The target is a putative type I site-specific deoxyribonuclease of the HsdR family from Bacillaceae, possibly just one domain of it.

Target sequence: MIPNRLQYPFYQLFQQLLPDEEHKDAIDALTHLVTDIIAEESLAIDWVNKEDVKREMRKKIKKQLRASIIPKDQLESVTQQIMSLAMVHYKR

Starting nanobody, numbered sequentially along the chain: QVQLQESGGGLVQAGGSLRLSCAASGSISRILSMGWYRQAPGKQRELVAVIFLSAKRYADSVKGRFTISRDNAKNTVYLQMDSLRPEDTAVYYCNANGASKNVEEYWGQGTQVTVSS

Structure prediction before any mutation:
């Protein structure tokens, strides 16, 4: 994939987590899946200040990562990194 | 809607092999990952193997003995289980997850694998 400006930080995160050549398709899919969740959940007005919206977003992201190839012991850390990126890049 | 049907379980002697199959039907274009979990009596269900597009992951306990594969034309996932041990005795469940924003999760009914010493 060629990630757009909003997708690129997530694409880079997954590239760092999954450096092997065989994981290119997984990186593309995870980037799309995660940014689709964030795009939908971030439509709420002022969502970065709304705990219920952040909690739902985090839940959906973590469930998607658990269903992929991300190791279980990295799920919380990766989810938090994604949430931090979302709050910076999808604030608007 | 996705339905998962497992097959291939049974009784086998230690050191033997089995091949599990899981056929998916229904809204198949929504499935992005498929995998196998197992649950032994008195234990929690644990991941055995998952295939996510071309990427594969295995539980440490089965690495080198089990191989997951997927036939996209048949929408079927396989688990080749070699060098079976009594510790592999469990009900094996097929799992599939959709590539939707709501992350739909599907499970089969399970197939028993019993490895005798």
């Amino acid at each position: 994939m060629i990630p757009n400006r909003l997708q690129y930080p997530f694409y880079q995160l997954f590239q760092q987590l999954l450096p092997d050549e065989e994981h290119k398709d997984a990186i593309d899919a995870l980037t799309h899946l995660v940014t689709d969740i964030i795009a939908e959940e971030s439509l709420a007005i002022d969502w970065v200040n709304k705990e219920d919206v952040k909690r739902e977003m985090r839940k959906k992201i973590k469930k998607q990562l658990r269903a992929s190839i991300i190791p279980k012991d990295q799920l919380e850390s990766v989810t938090q990194q994604i949430m931090s990126l979302a709050m910076v890049h999808y604030k608007r | 809607q996705v339905q998962l049907q497992e097959s291939g379980g049974g009784l086998v002697q230690a050191g033997g092999s089995l091949r599990l199959s899981c056929a998916a039907s229904g809204s198949i274009s929504r499935i992005l990952s498929m995998g196998w979990y197992r649950q032994a009596p008195g234990k929690q269900r644990e991941l055995v193997a998952v295939i996510f597009l071309s990427a594969k992951r295995y539980a440490d306990s089965v690495k080198g003995r089990f191989t997951i594969s997927r036939d996209n034309a048949k929408n079927t996932v396989y688990l080749q289980m070699d060098s079976l041990r009594p510790e592999d005795t469990a009900v094996y469940y097929c799992n599939a997850n959709g590539a939707s924003k709501n992350v739909e999760e599907y499970w089969g009914q399970g197939t028993q694998v019993t490895v005798s010493s």

Every structure and outcome here comes from computational prediction, and none has been measured in an assay.

The first mutant, K101S in CDR3, is predicted to be tolerated. The lysine packs on target D36 and forms a salt bridge with target E40, whereas the serine gives up both and rests against target K60. The salt bridge therefore seems to contribute little, as is common for ion pairs exposed to water. With nothing gained, the starting design remains the running best.

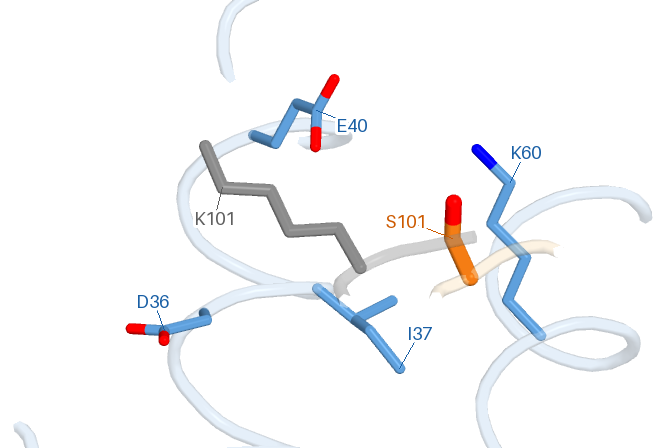
K101S with target D36, I37, E40 and K60, showing the old side chain in gray, the new one in orange and target residues in blue. Only one of the repeated predictions is pictured each time, with dashes for its possible hydrogen bonds; the description keeps to bonds found in a majority of the models.

S33R+F52M+S54H, spanning CDR1 and CDR2, is predicted to be damaging. In the starting nanobody, S33 and S54 hydrogen-bond to the target backbone at A67 and E22 respectively, while F52 lies against target A26, A29, L30 and S68. Larger residues may not fit where the serines reach the backbone, and methionine lacks the flat face of a ring. The mutant has no reliable pose, so the cause cannot be narrowed down.

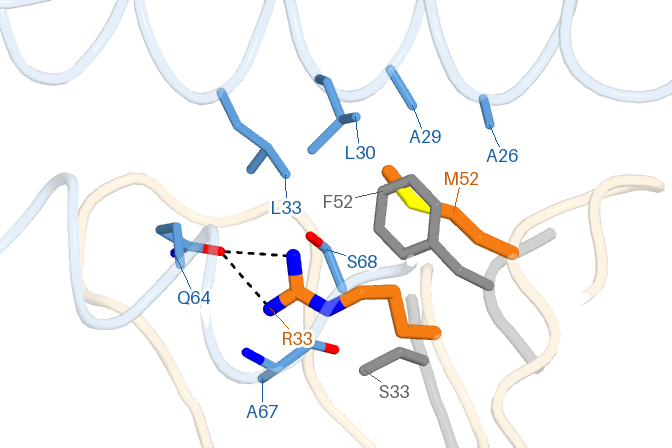
F52M and S33R near target A26, A29, L30, A67 and S68.

The prediction for K56F+G98L+E105I is also damaging. Nanobody K56 in CDR2 and G98 in CDR3 make no consistent contact with the target, and E105 in CDR3 only grazes target K63. The old contacts do not explain the result, and the mutant cannot be placed with confidence. Removing a glycine and two charges might alter the loops themselves.

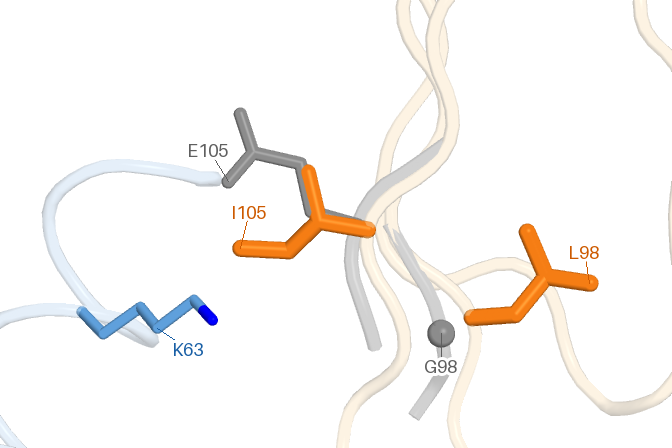
E105I and G98L overlaid on the earlier pose, with target K63.

F52T+A99W+V103T is predicted to be damaging and yields no dependable complex. Threonine is too short to cover the patch under the nanobody's F52 ring. In CDR3, V103 packs on target K63 and Q64 and hydrogen-bonds to K63 through its backbone, while A99 has no steady partner. Lost nonpolar packing or the bulk of tryptophan could each be responsible.

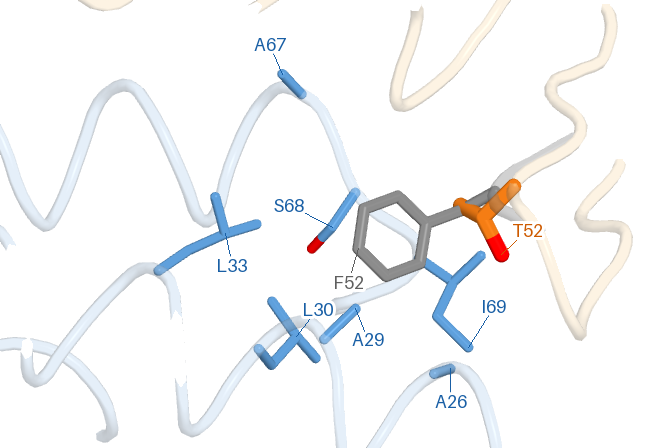
F52T overlaid on the earlier pose, with target A26, A29, L30, A67, S68 and I69.

F52Y, in CDR2, is predicted to be advantageous. Tyrosine keeps the phenylalanine's contacts with target A26, A29, L30 and S68, and adds A67 and I69. The ring thus spans one target helix, the end of another and the loop that follows. No new hydrogen bond appears, so the benefit probably comes from fuller packing on this mostly nonpolar patch. This mutant becomes the running best.

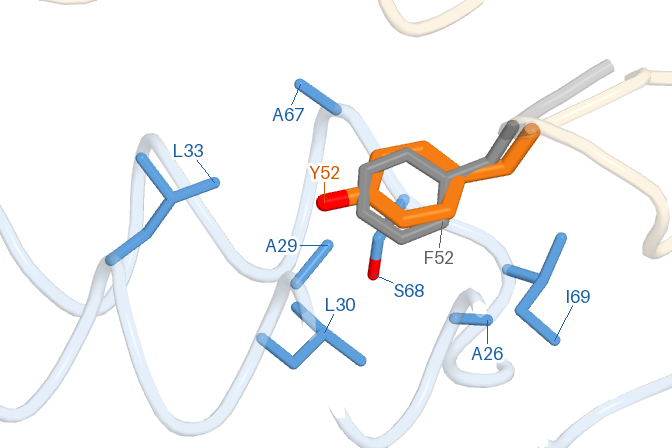
F52Y among target A26, A29, L30, A67, S68 and I69.

On that background, A55S+A99L is predicted to be advantageous. In CDR2, A55 packs on target H23 and I69. Serine preserves that fit and adds hydrogen bonds to H23 and the backbone of target E22, offering a polar group with little extra bulk. In CDR3, leucine reaches target L33, where alanine had no steady contact. Either change could account for the gain, and both join the running best.

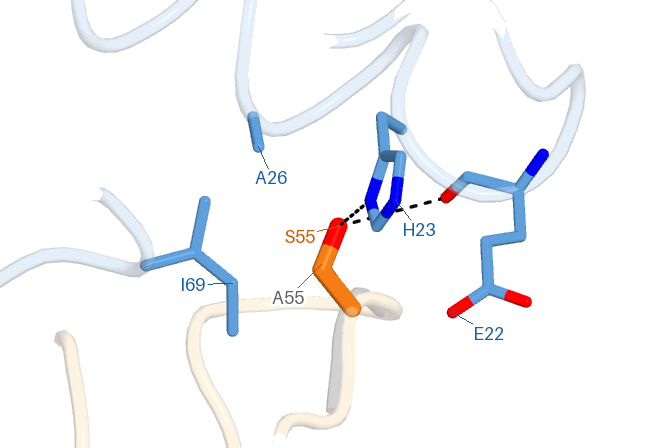
A55S beside target E22, H23, A26 and I69.

S100G in CDR3 is predicted to be tolerated. This position hydrogen-bonds to target Q64 through its own backbone, which glycine does as well as serine. Elsewhere, nanobody R57 loses a hydrogen bond to the backbone of target I70, and nanobody L99 leaves target L33, apparently at little cost. The running best keeps S100.

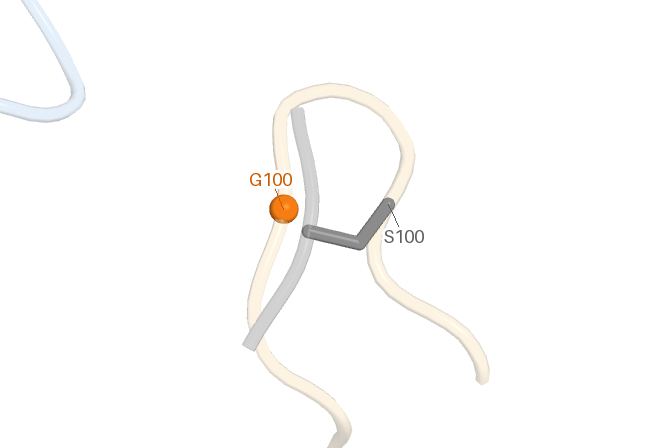
S100G, with no target residue close enough to be drawn.

The combination L53I+N102R+V103M is predicted to be severely damaging. Before the change, L53 in CDR2 packs on target D25. In CDR3, N102 brushes target K60, and V103 sits against target K63, Q64 and A67. Arginine may be repelled by those lysines, and a longer methionine may crowd the valine's site. Both ideas are inferences, since no trustworthy pose emerges.

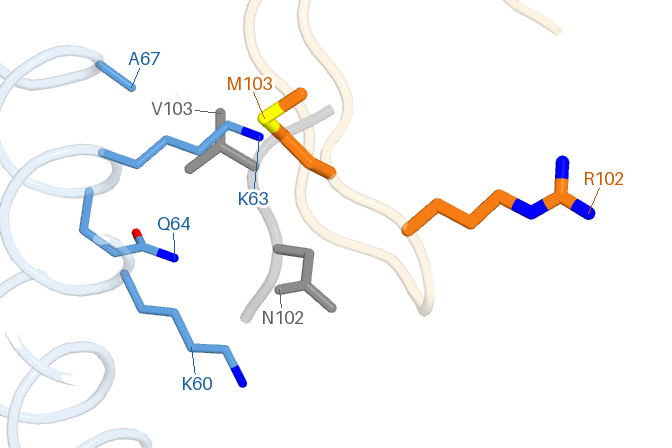
V103M and N102R overlaid on the earlier pose, with target K60, K63, Q64 and A67.

V50F+S55W+R57Y puts three aromatic rings into the CDR2 region and is predicted to be strongly damaging. All three original residues pack on target I69. Nanobody S55 also hydrogen-bonds to target E22 and H23, and nanobody R57 bonds to the backbone of target I69 and I70 while lying against P71. The mutant has no convincing placement, plausibly because the rings crowd one spot and disrupt these polar links.

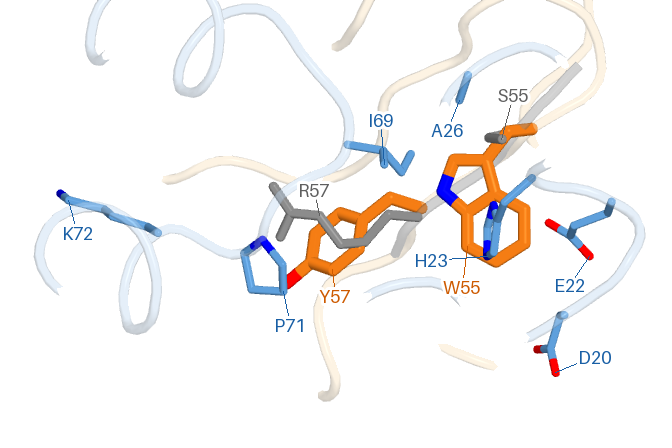
S55W and R57Y overlaid on the earlier pose, with target E22, H23, I69 and P71.

N97Y in CDR3 is predicted to be highly advantageous. Asparagine packs only on target A67, while tyrosine covers both A67 and R66. An aromatic ring is a good partner for the long side chain of arginine, which may explain the gain. The surrounding interface shifts too: in CDR1, L32 now packs on target A67 and S33 forms a backbone-to-backbone hydrogen bond with it. Meanwhile, nanobody Y52 loses contact with target L30 and A67, and nanobody S55 loses its bond to target E22. The running best now carries Y97.

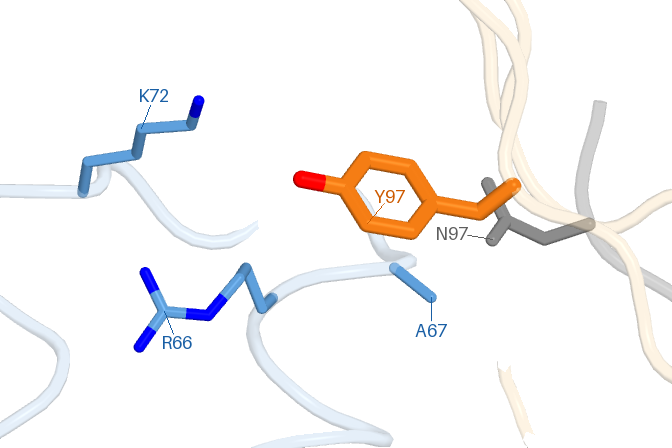
N97Y near target R66, A67 and K72.

Next comes L53F+K56R+N102D, which is predicted to be advantageous. In CDR2, phenylalanine extends the leucine's packing on target D25 to include A29, and arginine keeps the backbone hydrogen bond that lysine makes to target E22. In CDR3, aspartate forms a salt bridge with target K63, where asparagine had no lasting contact. Nanobody Y52 regains target L30 and A67, and nanobody V103 packs on K63 again, although the backbone-to-backbone bond from nanobody S33 disappears. The credit cannot be divided, and all three mutations enter the running best.

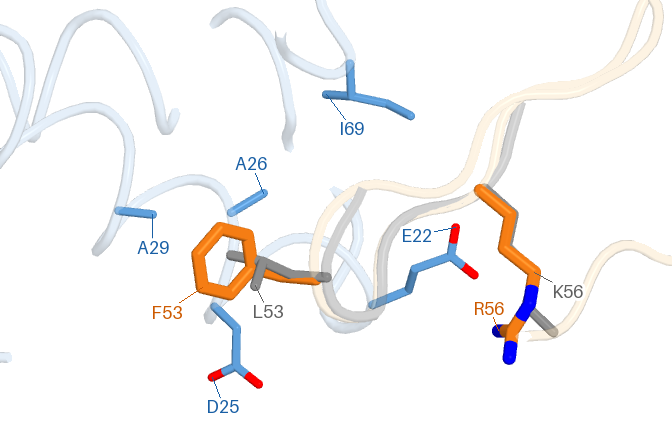
L53F and K56R with target E22, D25, A26, A29 and I69.

F53E is predicted to be tolerated. Glutamate packs on target D25 and A29, as phenylalanine does, and also touches A26. Position 53 apparently needs no ring and can even hold a negative charge near an aspartate, perhaps because the charged tip can face water. F53 stays in the running best.

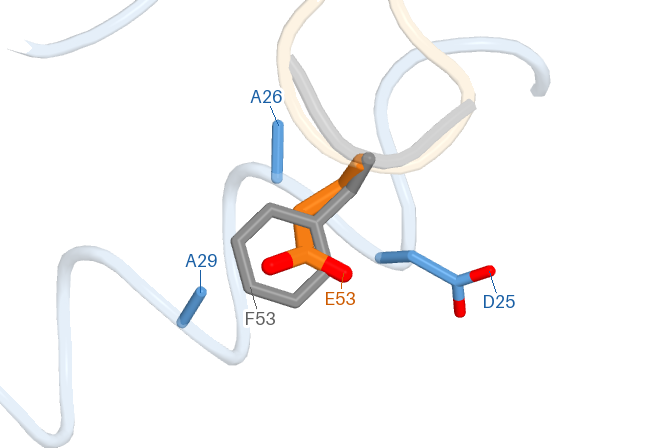
F53E against target D25, A26 and A29.

For S33V+Y52L+R57Y, the predicted effect is severely damaging. In the running best, S33 hydrogen-bonds to the backbone of target A67, Y52 fills the patch between target A26 and I69, and R57 bonds to the I69 backbone while packing on I69 and P71. The mutations remove a hydroxyl, a ring and a guanidinium group together. Any of these losses might explain why no credible complex is found.

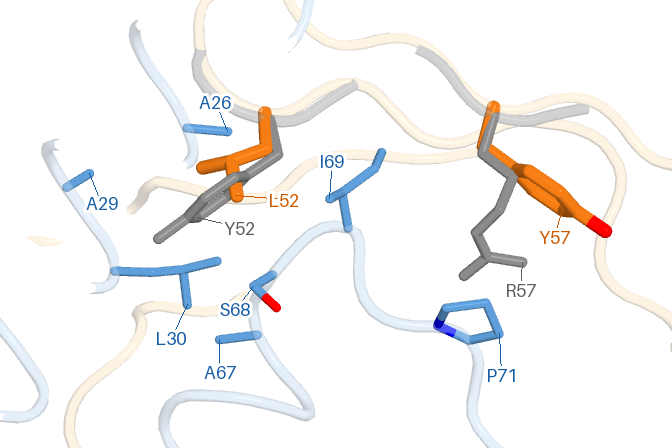
Y52L and R57Y overlaid on the earlier pose, with target A26, A29, L30, A67, I69 and P71.

The CDR2 pair F53Q+R57L is predicted to be very damaging, and its position on the target is uncertain. Glutamine replaces the ring that lies on target D25 and A29, and leucine has no side-chain donor for the backbone of target I69. Since position 53 accepts glutamate, the lost arginine is the likelier cause, though this mutant alone cannot show it.

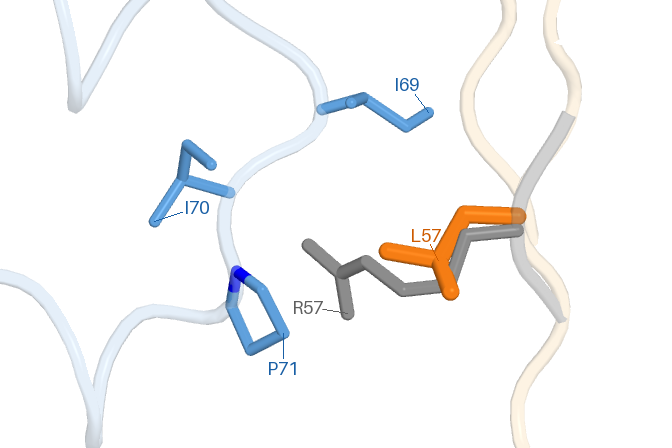
R57L overlaid on the earlier pose, with target I69, I70 and P71.

Y52T+S54H, also in CDR2, is predicted to be strongly damaging. Nanobody Y52 lies across target A26, A29, L30 and A67 to I69, and nanobody S54 hydrogen-bonds to the backbone of target E22. Threonine would leave much of that patch uncovered, and histidine may be too large for the serine's place. No reliable pose is available to distinguish the two effects.

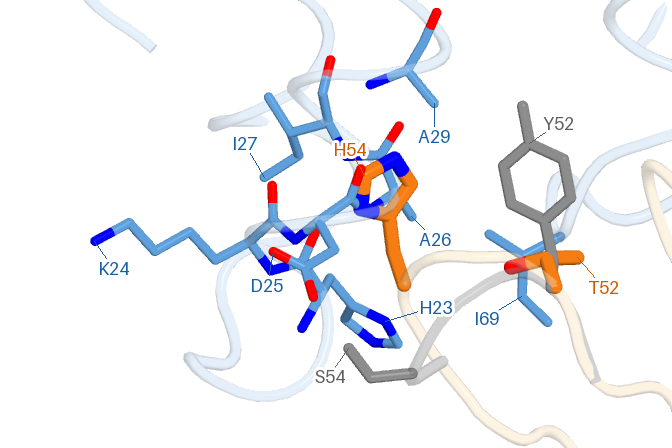
Y52T and S54H overlaid on the earlier pose, with target H23, D25, A26, A29 and I69.

On its own, R57L is predicted to be damaging. Leucine still packs on target I69 but loses the hydrogen bond to its backbone and the contact with target P71. This loop seems to favor arginine's combination of reach and hydrogen bonding over a plain hydrophobic group. The loss is smaller than with F53Q+R57L, suggesting that glutamine adds to the damage in that pair.

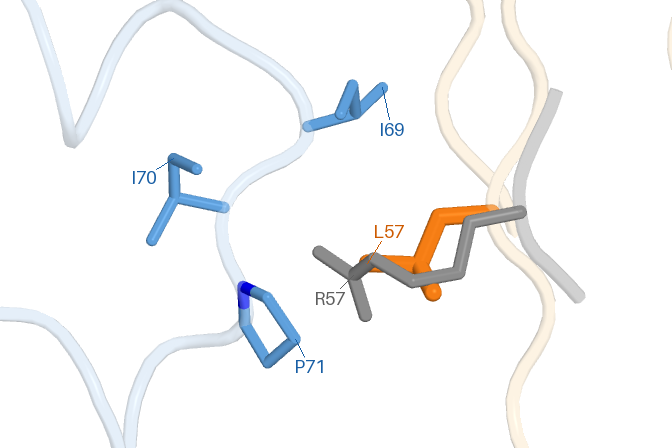
R57L beside target I69, I70 and P71.

Y97V is predicted to be damaging. Valine keeps the contact with target A67 but does not reach R66. Around it, nanobody S54 trades its hydrogen bond to target E22 for one to D25, S55 bonds to E22 but leaves target I69, F53 leaves target D25, and L99 meets target K63. The rearrangement does not compensate, which supports a role for the tyrosine's reach across R66.

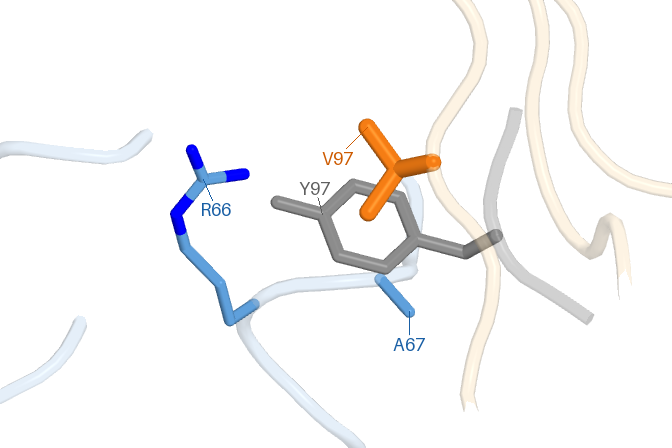
Y97V next to target R66 and A67.

According to the prediction, D102S is tolerated. The salt bridge to target K63 disappears, and serine finds no steady contact in its place. That ion pair therefore looks dispensable and is unlikely to explain the gain from L53F+K56R+N102D by itself. The running best retains D102.

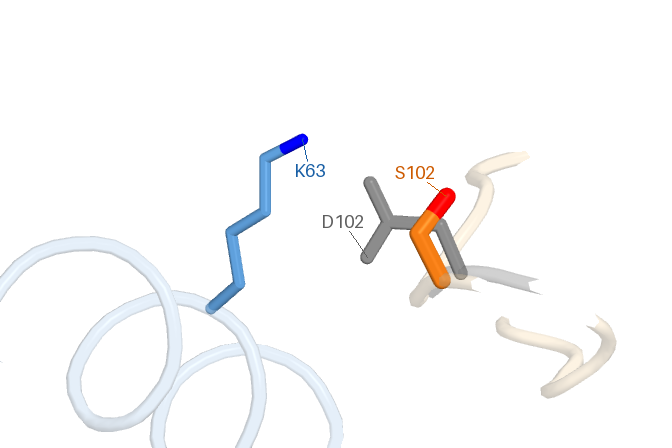
D102S near target K63.

Y97G is predicted to be severely damaging. Glycine removes the side chain that packs on target R66 and A67, and it may also loosen CDR3. Unlike the valine mutant, this one cannot be confidently placed on the target. At position 97, tyrosine thus fares better than asparagine, valine or glycine, consistent with a need to cover both target residues.

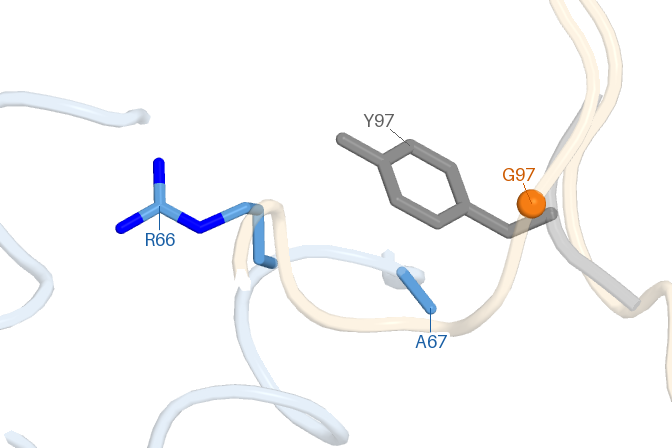
Y97G overlaid on the earlier pose, with target R66 and A67.

The best design overall carries F52Y+L53F+A55S+K56R+N97Y+A99L+N102D. It is predicted to be far better than the starting nanobody, and its interface is modelled with confidence.

Final sequence: QVQLQESGGGLVQAGGSLRLSCAASGSISRILSMGWYRQAPGKQRELVAVIYFSSRRYADSVKGRFTISRDNAKNTVYLQMDSLRPEDTAVYYCNAYGLSKDVEEYWGQGTQVTVSS

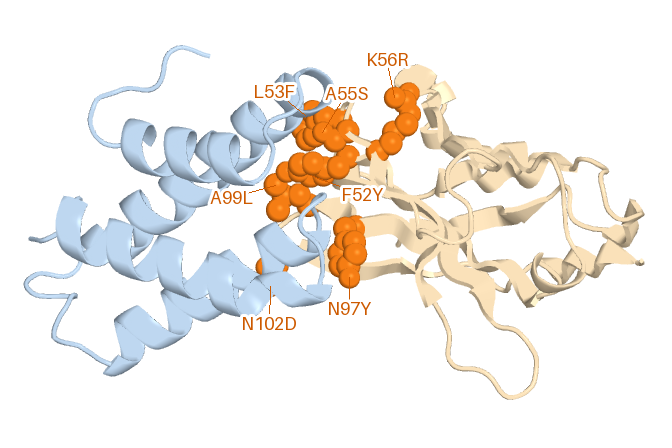
The final complex, with the target in pale blue, the nanobody in pale orange and side chains that differ from the start as orange spheres.

Against this target, the predictions favor two tyrosines and an arginine, each supported by single mutations. Nanobody Y52 covers the mostly nonpolar patch of target A26, A29, L30, A67, S68 and I69. Y97 lies across target R66 and A67, and R57 hydrogen-bonds to the backbone of target I69 while packing on I69 and P71. Small serines at nanobody positions 33, 54 and 55 supply hydrogen bonds to target A67, E22 and H23 respectively, and V103 packs on target K63 and Q64. These four look worth keeping, although they are only ever changed alongside other residues.

There is more freedom at nanobody position 53, which accepts phenylalanine or glutamate, and at positions 100 to 102, where neither salt bridge is predicted to matter much. The predictions argue against shrinking position 97 or replacing R57 with leucine. Every combination that removes the ring at position 52, or puts a bulky residue in place of one of the three serines, also fares worse. What this surface appears to reward is broad aromatic packing, bordered by hydrogen bonds to the target's backbone.